# Mutating an antibody Fv against a Levilactobacillus DUF5776 protein

The starting design was an antibody Fv modelled against a DUF5776 domain-containing protein from Levilactobacillus.

Target sequence: MKTTSGQTGYITANTNYVVNTYYQTNPKKIMVISDKGINAYRKVNLTSKVRHYRKGIVLKIKAIKQHGITTRLILTNGTYITANKTLVLKK

Starting design: VH: QVQLVQSGAEVKKPGSSVKVSCKASGYTFTNILLHWVRQAPGQGLEWIGVIIPLIDEIAYNQKFKGRATITADKSTSTAYMELSSLRSEDTAVYYCARVYVSEDSENFMFDVWGQGTLVTVSS VL: QIQLTQSPSSLSASVGDRVTITCSASSSVYYTYWYQQKPGKAPKAWIYKTSNLESGVPSRFSGSGSGTDYTLTISSLQPEDFATYYCQQVNIRGLTFGGGTKVEIK

Structure prediction before any mutation:
């Protein structure tokens, strides 16, 4: 194997891309817009499924929580759902 | 079969504008993010920006803010990227690419790419 | 802003060789993504979330890493693997591509 050294990549992206994709503040209410619906989970990493919500269901949001570079919405019963704006729409 | 089909090659003079289209075939604009990336001859990949067509949210690489305009038309499943005040260093292949969104909120893979549109800027 | 440095920038290898490409981030990232690109073609999705192979990617490919240091490995190079490989990261401020690693026939 033969290599040449020296070329590095440093293309910088400097926008709030993830911020535009996920709610950053509590939307208070959301409607499920995902055709497959969404699940609610016991754990913040979206594991331990508790319940499924179909498209069109409106849910009250108690709180929002950061998780890695994304966020999670917390339902009034304390379970976690996705905060992705393509799956849930602020009402 | 999921495809992104882009408009044809363009030859432009410095100072003009170009508008590249990207039509989604085989699916609708639900559950996706649509990105624009360019590649100058012999060079690497450079991100321009992203649109979330369902909710019309747009973000730009700061380098292109003020020159690039990204839009989408949900009724035709077509996205557009317009670059103004063209210079010779804007000569590149311009790609659209999608991110399919699932509950796995940490997957940002560009899973489908358009064929690319060569834009040549010469005096 | 996070910079991704790919090493080497190019390499020359024989069929059957084990090839390792590195992607080093200027600060810690959560995941990397890898794309394969052949001349005249758009990039293809290859490895997502550091170590998961995209559908149709041969099992001789693997990805690993954490923090700032990530790798793509080809256990036994095949003729169809000669291409340029790009790493990518995403964070709250945007996304970054590495400069690419060109894998050529020796």

Every structure and binding outcome here was computed, not measured. Numbering is sequential along each chain. Antibody residues are marked heavy or light, and all others are the target's.

The Fv gripped the target helix spanning Tyr17 to Thr21, surrounding Tyr17 with mostly nonpolar side chains from both chains. CDR-H3 reached to Ile38, Asn39 and Tyr41, CDR-H2 met Lys85, and the light chain covered Ile69.

## Heavy I58Y + light N91S + light G94R

Heavy Ile58 hydrogen-bonded to Asn20 through its backbone, while light Asn91 and Gly94 only grazed the helix. The mutant was predicted to engage the target about as tightly as the start did. Heavy Tyr58 kept the backbone bond, which needs no particular side chain, and both new light residues stayed peripheral.

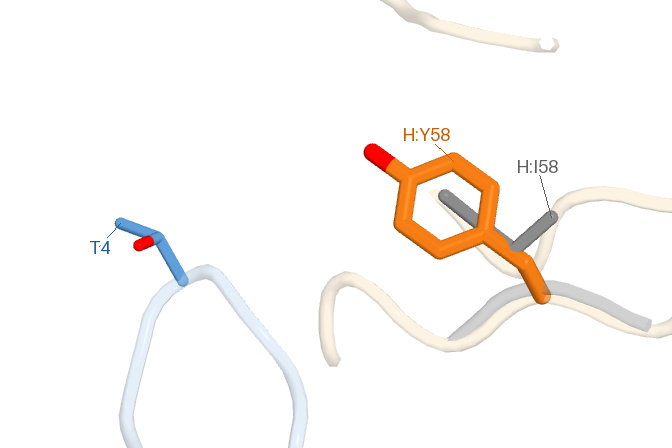
Heavy I58Y with target Thr4, the old binder overlaid on the new pose (old side chain gray, new orange, target blue). Dashes in these pictures mark polar contacts in a single prediction; the text counts only contacts that most of the models share.

## Heavy E106F + heavy F108Q + light I92N

Heavy Glu106 skimmed Tyr22 and Arg72, heavy Phe108 lay against Tyr17 and Tyr22, and light Ile92 against Val18 and Ile69. In the model, this mutant bound about as before. The pose shifted, and heavy Phe106 met Tyr22, Ile69 and Thr70, perhaps offsetting the packing that polar heavy Gln108 and light Asn92 gave up.

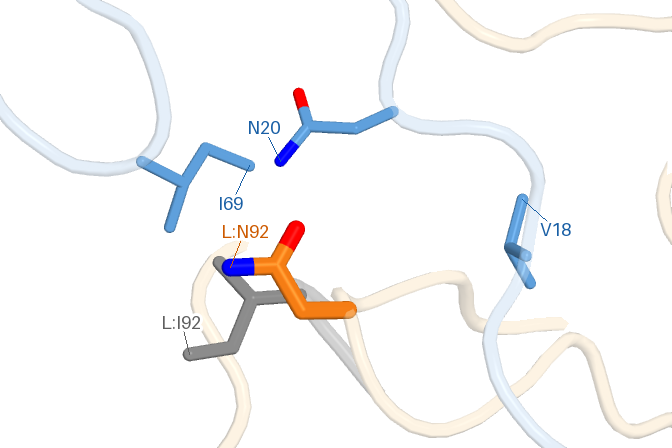
Light I92N with target Val18, Asn20 and Ile69.

## Light G94L

Light Gly94 brushed Thr15 and Tyr17. Once leucine was in the sequence, predicted affinity was essentially unchanged. It too made only glancing contact. The Fv shifted, parting heavy Leu33 and His35 from Tyr17 but bringing heavy Trp47 onto Val18, possibly an even trade.

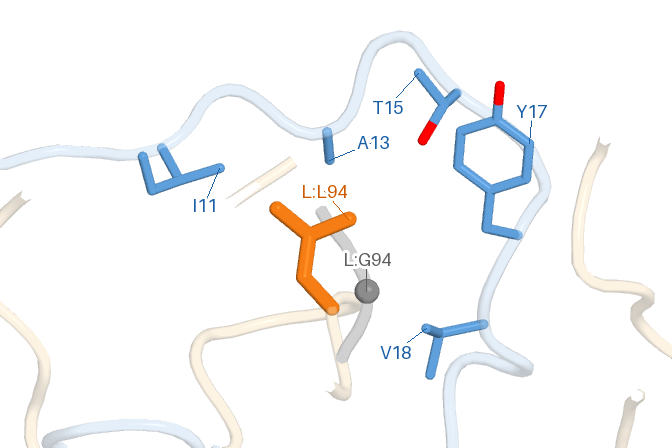
Light G94L with target Thr15, Tyr17 and Val18.

## Heavy E57D

Heavy Glu57 formed a salt bridge with Lys85. With aspartate there, modelled binding appeared unaffected. The shorter acid kept the bridge in a shifted pose, suggesting that either length served.

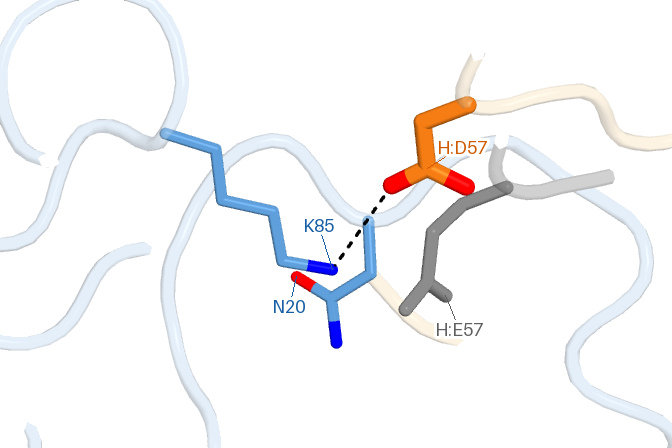
Heavy E57D with target Asn20 and Lys85.

## Heavy L54G + light R93M + light G94V

Heavy Leu54 grazed Ile33 and Thr86, and light Arg93 and Gly94 grazed Thr15 and Tyr17. These mutations did little to computed binding. Heavy Gly54 had no lasting contact and the light replacements remained marginal, so there was probably little to lose.

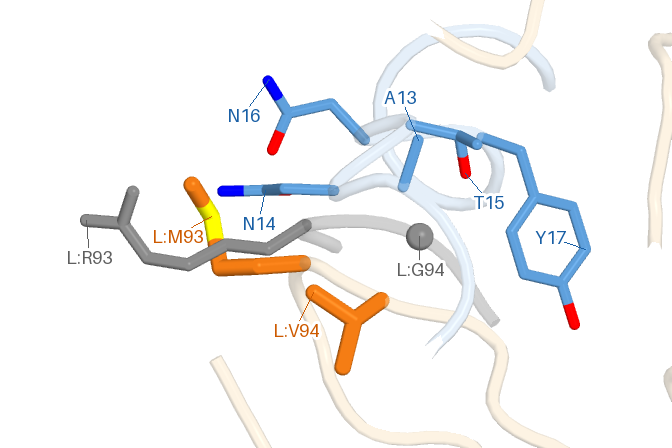
Light R93M + G94V with target Ala13 through Tyr17.

## Heavy E103D

Heavy Glu103 rested on Ile38 and Tyr41 and hydrogen-bonded to Tyr41 and to Asn39's side chain and backbone. The mutant was predicted to engage the target far more tightly than the start, and became the best design so far.

Heavy Asp103 kept these contacts except the bond to Asn39's side chain. Elsewhere, heavy Val101 met Asn84, heavy Glu106 bonded to Thr70, and heavy Asn31 to Ser34. Holding the same site with a shorter side chain may have drawn the loop closer.

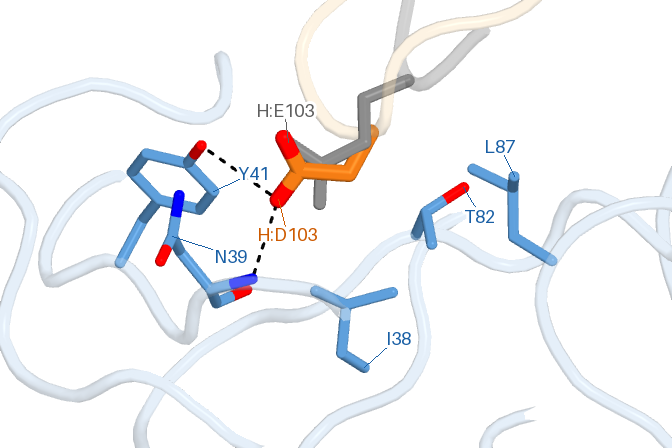
Heavy E103D with target Ile38, Asn39 and Tyr41.

## Heavy H35L + light V90F + light R93Y

Heavy His35 hydrogen-bonded to Tyr17, light Val90 sat against it, and light Arg93 touched Asn14. The mutant bound less readily in the model. Heavy Leu35 lost contact, light Phe90 met Val18, and light Tyr93 met Tyr17, which heavy Leu33 and Val50 left as the pose moved. Reshaping the tyrosine's pocket was a plausible cause.

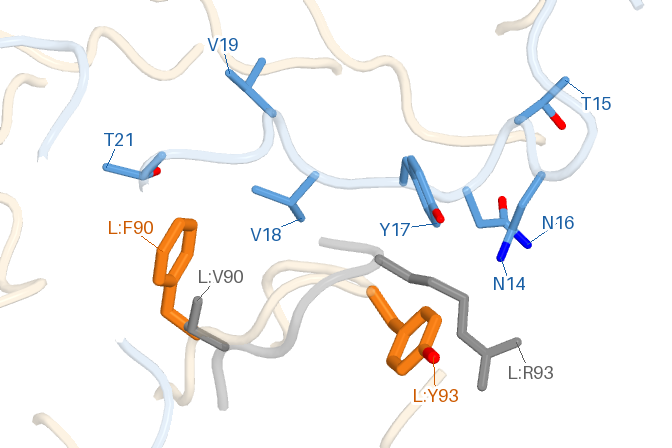
Light R93Y + V90F with target Asn14, Tyr17 and Val18.

## Heavy L54V + heavy S105D + light I92R

Heavy Leu54 lay on Ile33, heavy Ser105 brushed Tyr22, and light Ile92 now rested on Val19. With these mutations in place, predicted affinity was higher, and all were carried forward.

In a shifted pose, light Arg92 paired its backbone with those of Val18 and Val19, leaned on Val19 and Ile69, and hydrogen-bonded to Gln24. Arginine's greasy stem and polar tip may have suited this mixed surface, though its effect was not isolated. Heavy Val54 stayed on Ile33, and heavy Asp105 had no steady partner.

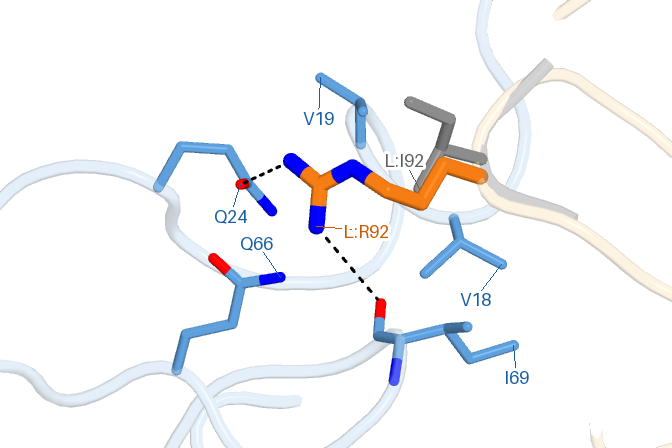
Light I92R with target Val18, Val19, Gln24 and Ile69.

## Heavy I32T + heavy I58T + light R93N

Heavy Ile32 grazed Thr86, heavy Ile58 now only brushed Asn20, and light Arg93 bonded backbone to backbone with Tyr17. In the mutant, modelled binding appeared enhanced, making it the best design so far.

The pose adjusted and heavy Thr58 regained the backbone bond to Asn20, while the other replacements kept their predecessors' contacts. Heavy Thr28 took over Asp35 from heavy Thr30, and heavy Asn31 traded Ser34 for Ile33's backbone. The gain may have come from this overall reseating.

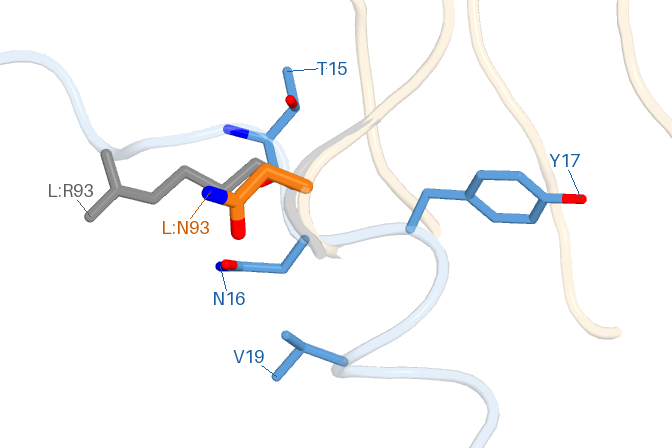
Light R93N with target Thr15, Asn16, Tyr17 and Val19.

## Heavy D104R

Heavy Asp104 lay against Tyr41. Arginine there hurt computed binding badly. It still touched Tyr41, but heavy Glu106 lost its hydrogen bond to Tyr22. A long cation may have unsettled this acidic loop, although the contacts hardly explained so large a drop.

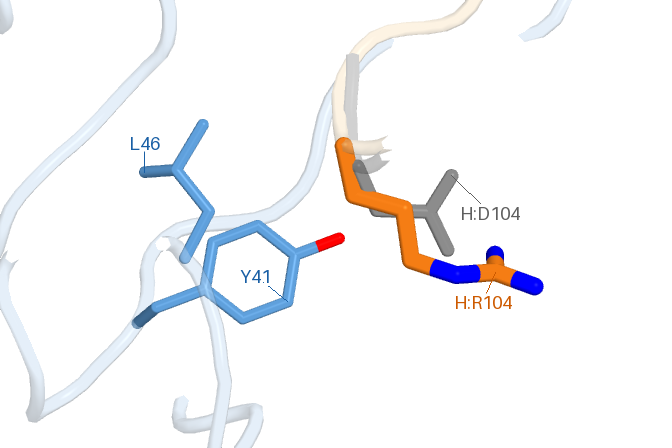
Heavy D104R with target Tyr41 and Leu46.

## Heavy T32Y

Heavy Thr32 only skimmed Thr86. The mutant was expected to engage the target about as tightly as the best design so far, and was not kept. Tyrosine also just skimmed Thr86, its ring apparently finding nothing to fill.

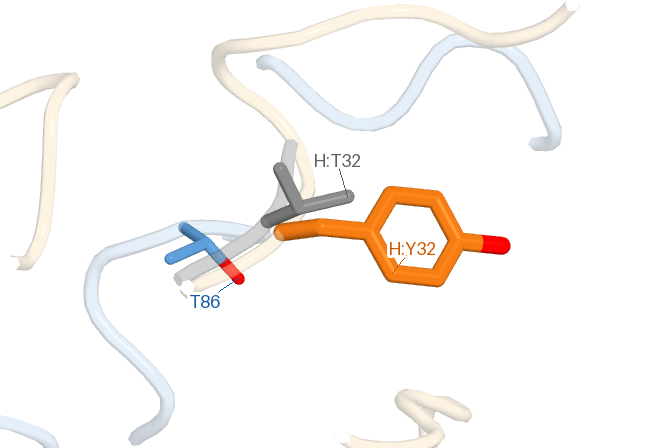
Heavy T32Y with target Thr86.

## Heavy T28I + heavy D103S + light Y31S

Heavy Thr28 hydrogen-bonded to Asp35, heavy Asp103 to Asn39 and Tyr41, and light Tyr31 covered Ile69. The modelled mutant bound less readily. Heavy Ile28 still touched Asp35 without bonding, heavy Ser103 kept only Ile38, and light Ser31 fell out of contact. The missing hydrogen bonds and packing probably shared the blame.

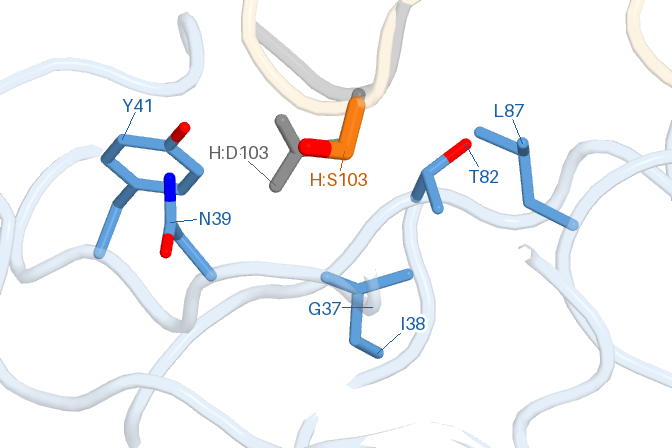
Heavy D103S with target Ile38, Asn39, Tyr41 and Thr82.

## Heavy T28R + heavy N31Y + light R92Y

Heavy Thr28 held Asp35, heavy Asn31 bonded to the backbones of Ile33, Asp35 and Thr86, and light Arg92 to those of Val18 and Val19. Once these mutations were in, predicted affinity was much lower.

Heavy Arg28 formed a salt bridge with Asp35 but approached the like-charged Lys55. Heavy Tyr31 merely leaned on Ile33, and light Tyr92 found bonds to Gln66 and Gly68. Repulsion and the loss of heavy Asn31's bonds may have outweighed the gains.

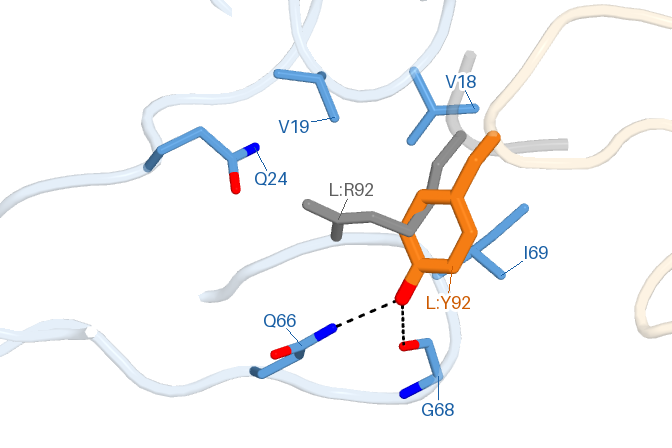
Light R92Y with target Val18, Gln66, Gly68 and Ile69.

## Heavy H35W + heavy T58Q + heavy V99L

Heavy His35 bonded to Tyr17, heavy Val99 brushed it, and heavy Thr58 bonded to Asn20. With these mutations, computed binding appeared greatly diminished. Heavy Trp35 touched Tyr17 without a hydrogen bond, and heavy Gln58 and Leu99 lost contact in a shifted pose. Extra bulk beside Tyr17 may have displaced the helix.

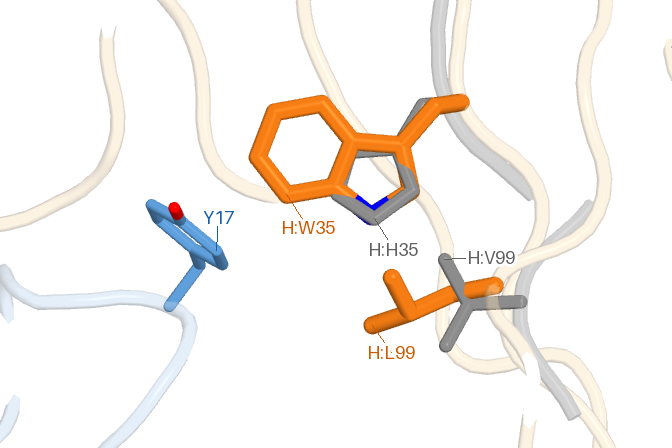
Heavy H35W + V99L with target Tyr17.

## Heavy N31G

Heavy Asn31 linked the backbones of Ile33, Asp35 and Thr86. Removing its side chain hurt predicted binding. Glycine only grazed Thr86, and new contacts from heavy Val54 and Tyr100 did not compensate. As a lone mutation, this gave the clearest sign that the amide's bonds mattered.

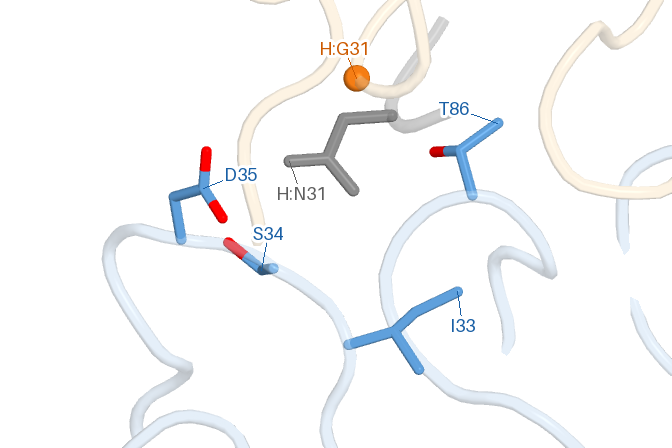
Heavy N31G with target Ile33, Ser34, Asp35 and Thr86.

## Heavy N31V + heavy L33S + heavy A59S

Beside heavy Asn31's bonds to the target backbone, heavy Leu33 rested on Thr21 and Thr86, and heavy Ala59 skimmed the helix. This mutant bound far less readily in the model. The pose moved, heavy Val31 offered only packing against Ile33, heavy Ser33 lost contact, and heavy Ser59 stayed marginal. CDR-H1 had likely lost polar and hydrophobic support together.

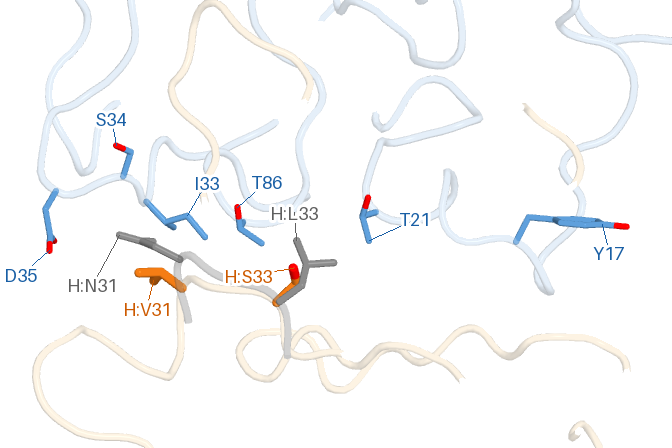
Heavy N31V + L33S with target Thr21, Ile33, Asp35 and Thr86.

## Heavy L33N + heavy I52S + light N91D

Heavy Leu33 and Ile52 both pressed on Thr21, while light Asn91 brushed Tyr17, Val18 and Ile69. With these mutations in the sequence, predicted affinity was far lower. The replacements all made only faint contact, and light Leu95 left Tyr17. Small polar groups probably could not replace the hydrophobic support under the helix.

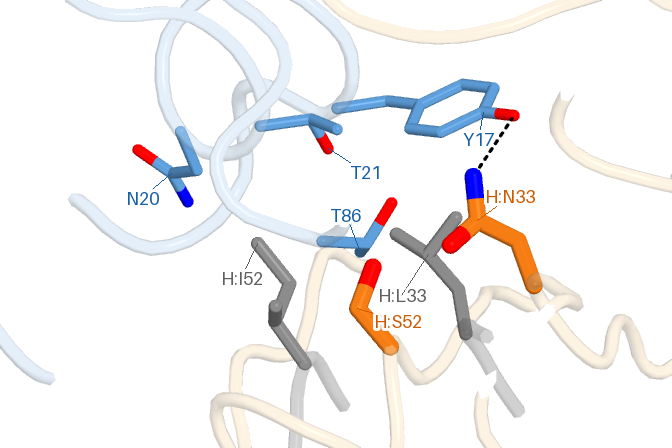
Heavy L33N + I52S with target Tyr17, Asn20, Thr21 and Thr86.

## The final design

The best design overall carried heavy I32T + L54V + I58T + E103D + S105D and light I92R + R93N. It was predicted to bind far better than the start, with a confidently modelled interface.

Final design: VH: QVQLVQSGAEVKKPGSSVKVSCKASGYTFTNTLLHWVRQAPGQGLEWIGVIIPVIDETAYNQKFKGRATITADKSTSTAYMELSSLRSEDTAVYYCARVYVSDDDENFMFDVWGQGTLVTVSS VL: QIQLTQSPSSLSASVGDRVTITCSASSSVYYTYWYQQKPGKAPKAWIYKTSNLESGVPSRFSGSGSGTDYTLTISSLQPEDFATYYCQQVNRNGLTFGGGTKVEIK

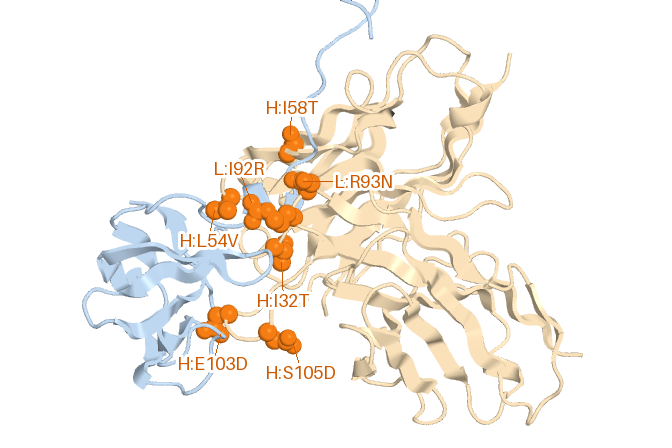
The final complex, target pale blue and binder pale orange, with the changed side chains as orange spheres.

## What this target wants

The predictions favored aspartate at heavy 103, facing Asn39 and Tyr41, and asparagine at heavy 31, bonding to the target backbone. They also preferred aspartate to arginine at heavy 104. Single mutations supported each of these choices.

Combined mutations suggested the rest: hydrophobic heavy Leu33 and Ile52 against Thr21, heavy Thr28 at Asp35, and light Arg92 along Val18, Val19 and Ile69. Heavy His35 beside Tyr17 also looked worth keeping, although early poses lost that contact at no cost. Heavy 32 and 57 and light 94 tolerated the single changes tried.

The models argued against adding bulk around Tyr17, making the helix's supports small and polar, and placing positive charge near Lys55 or at heavy 104.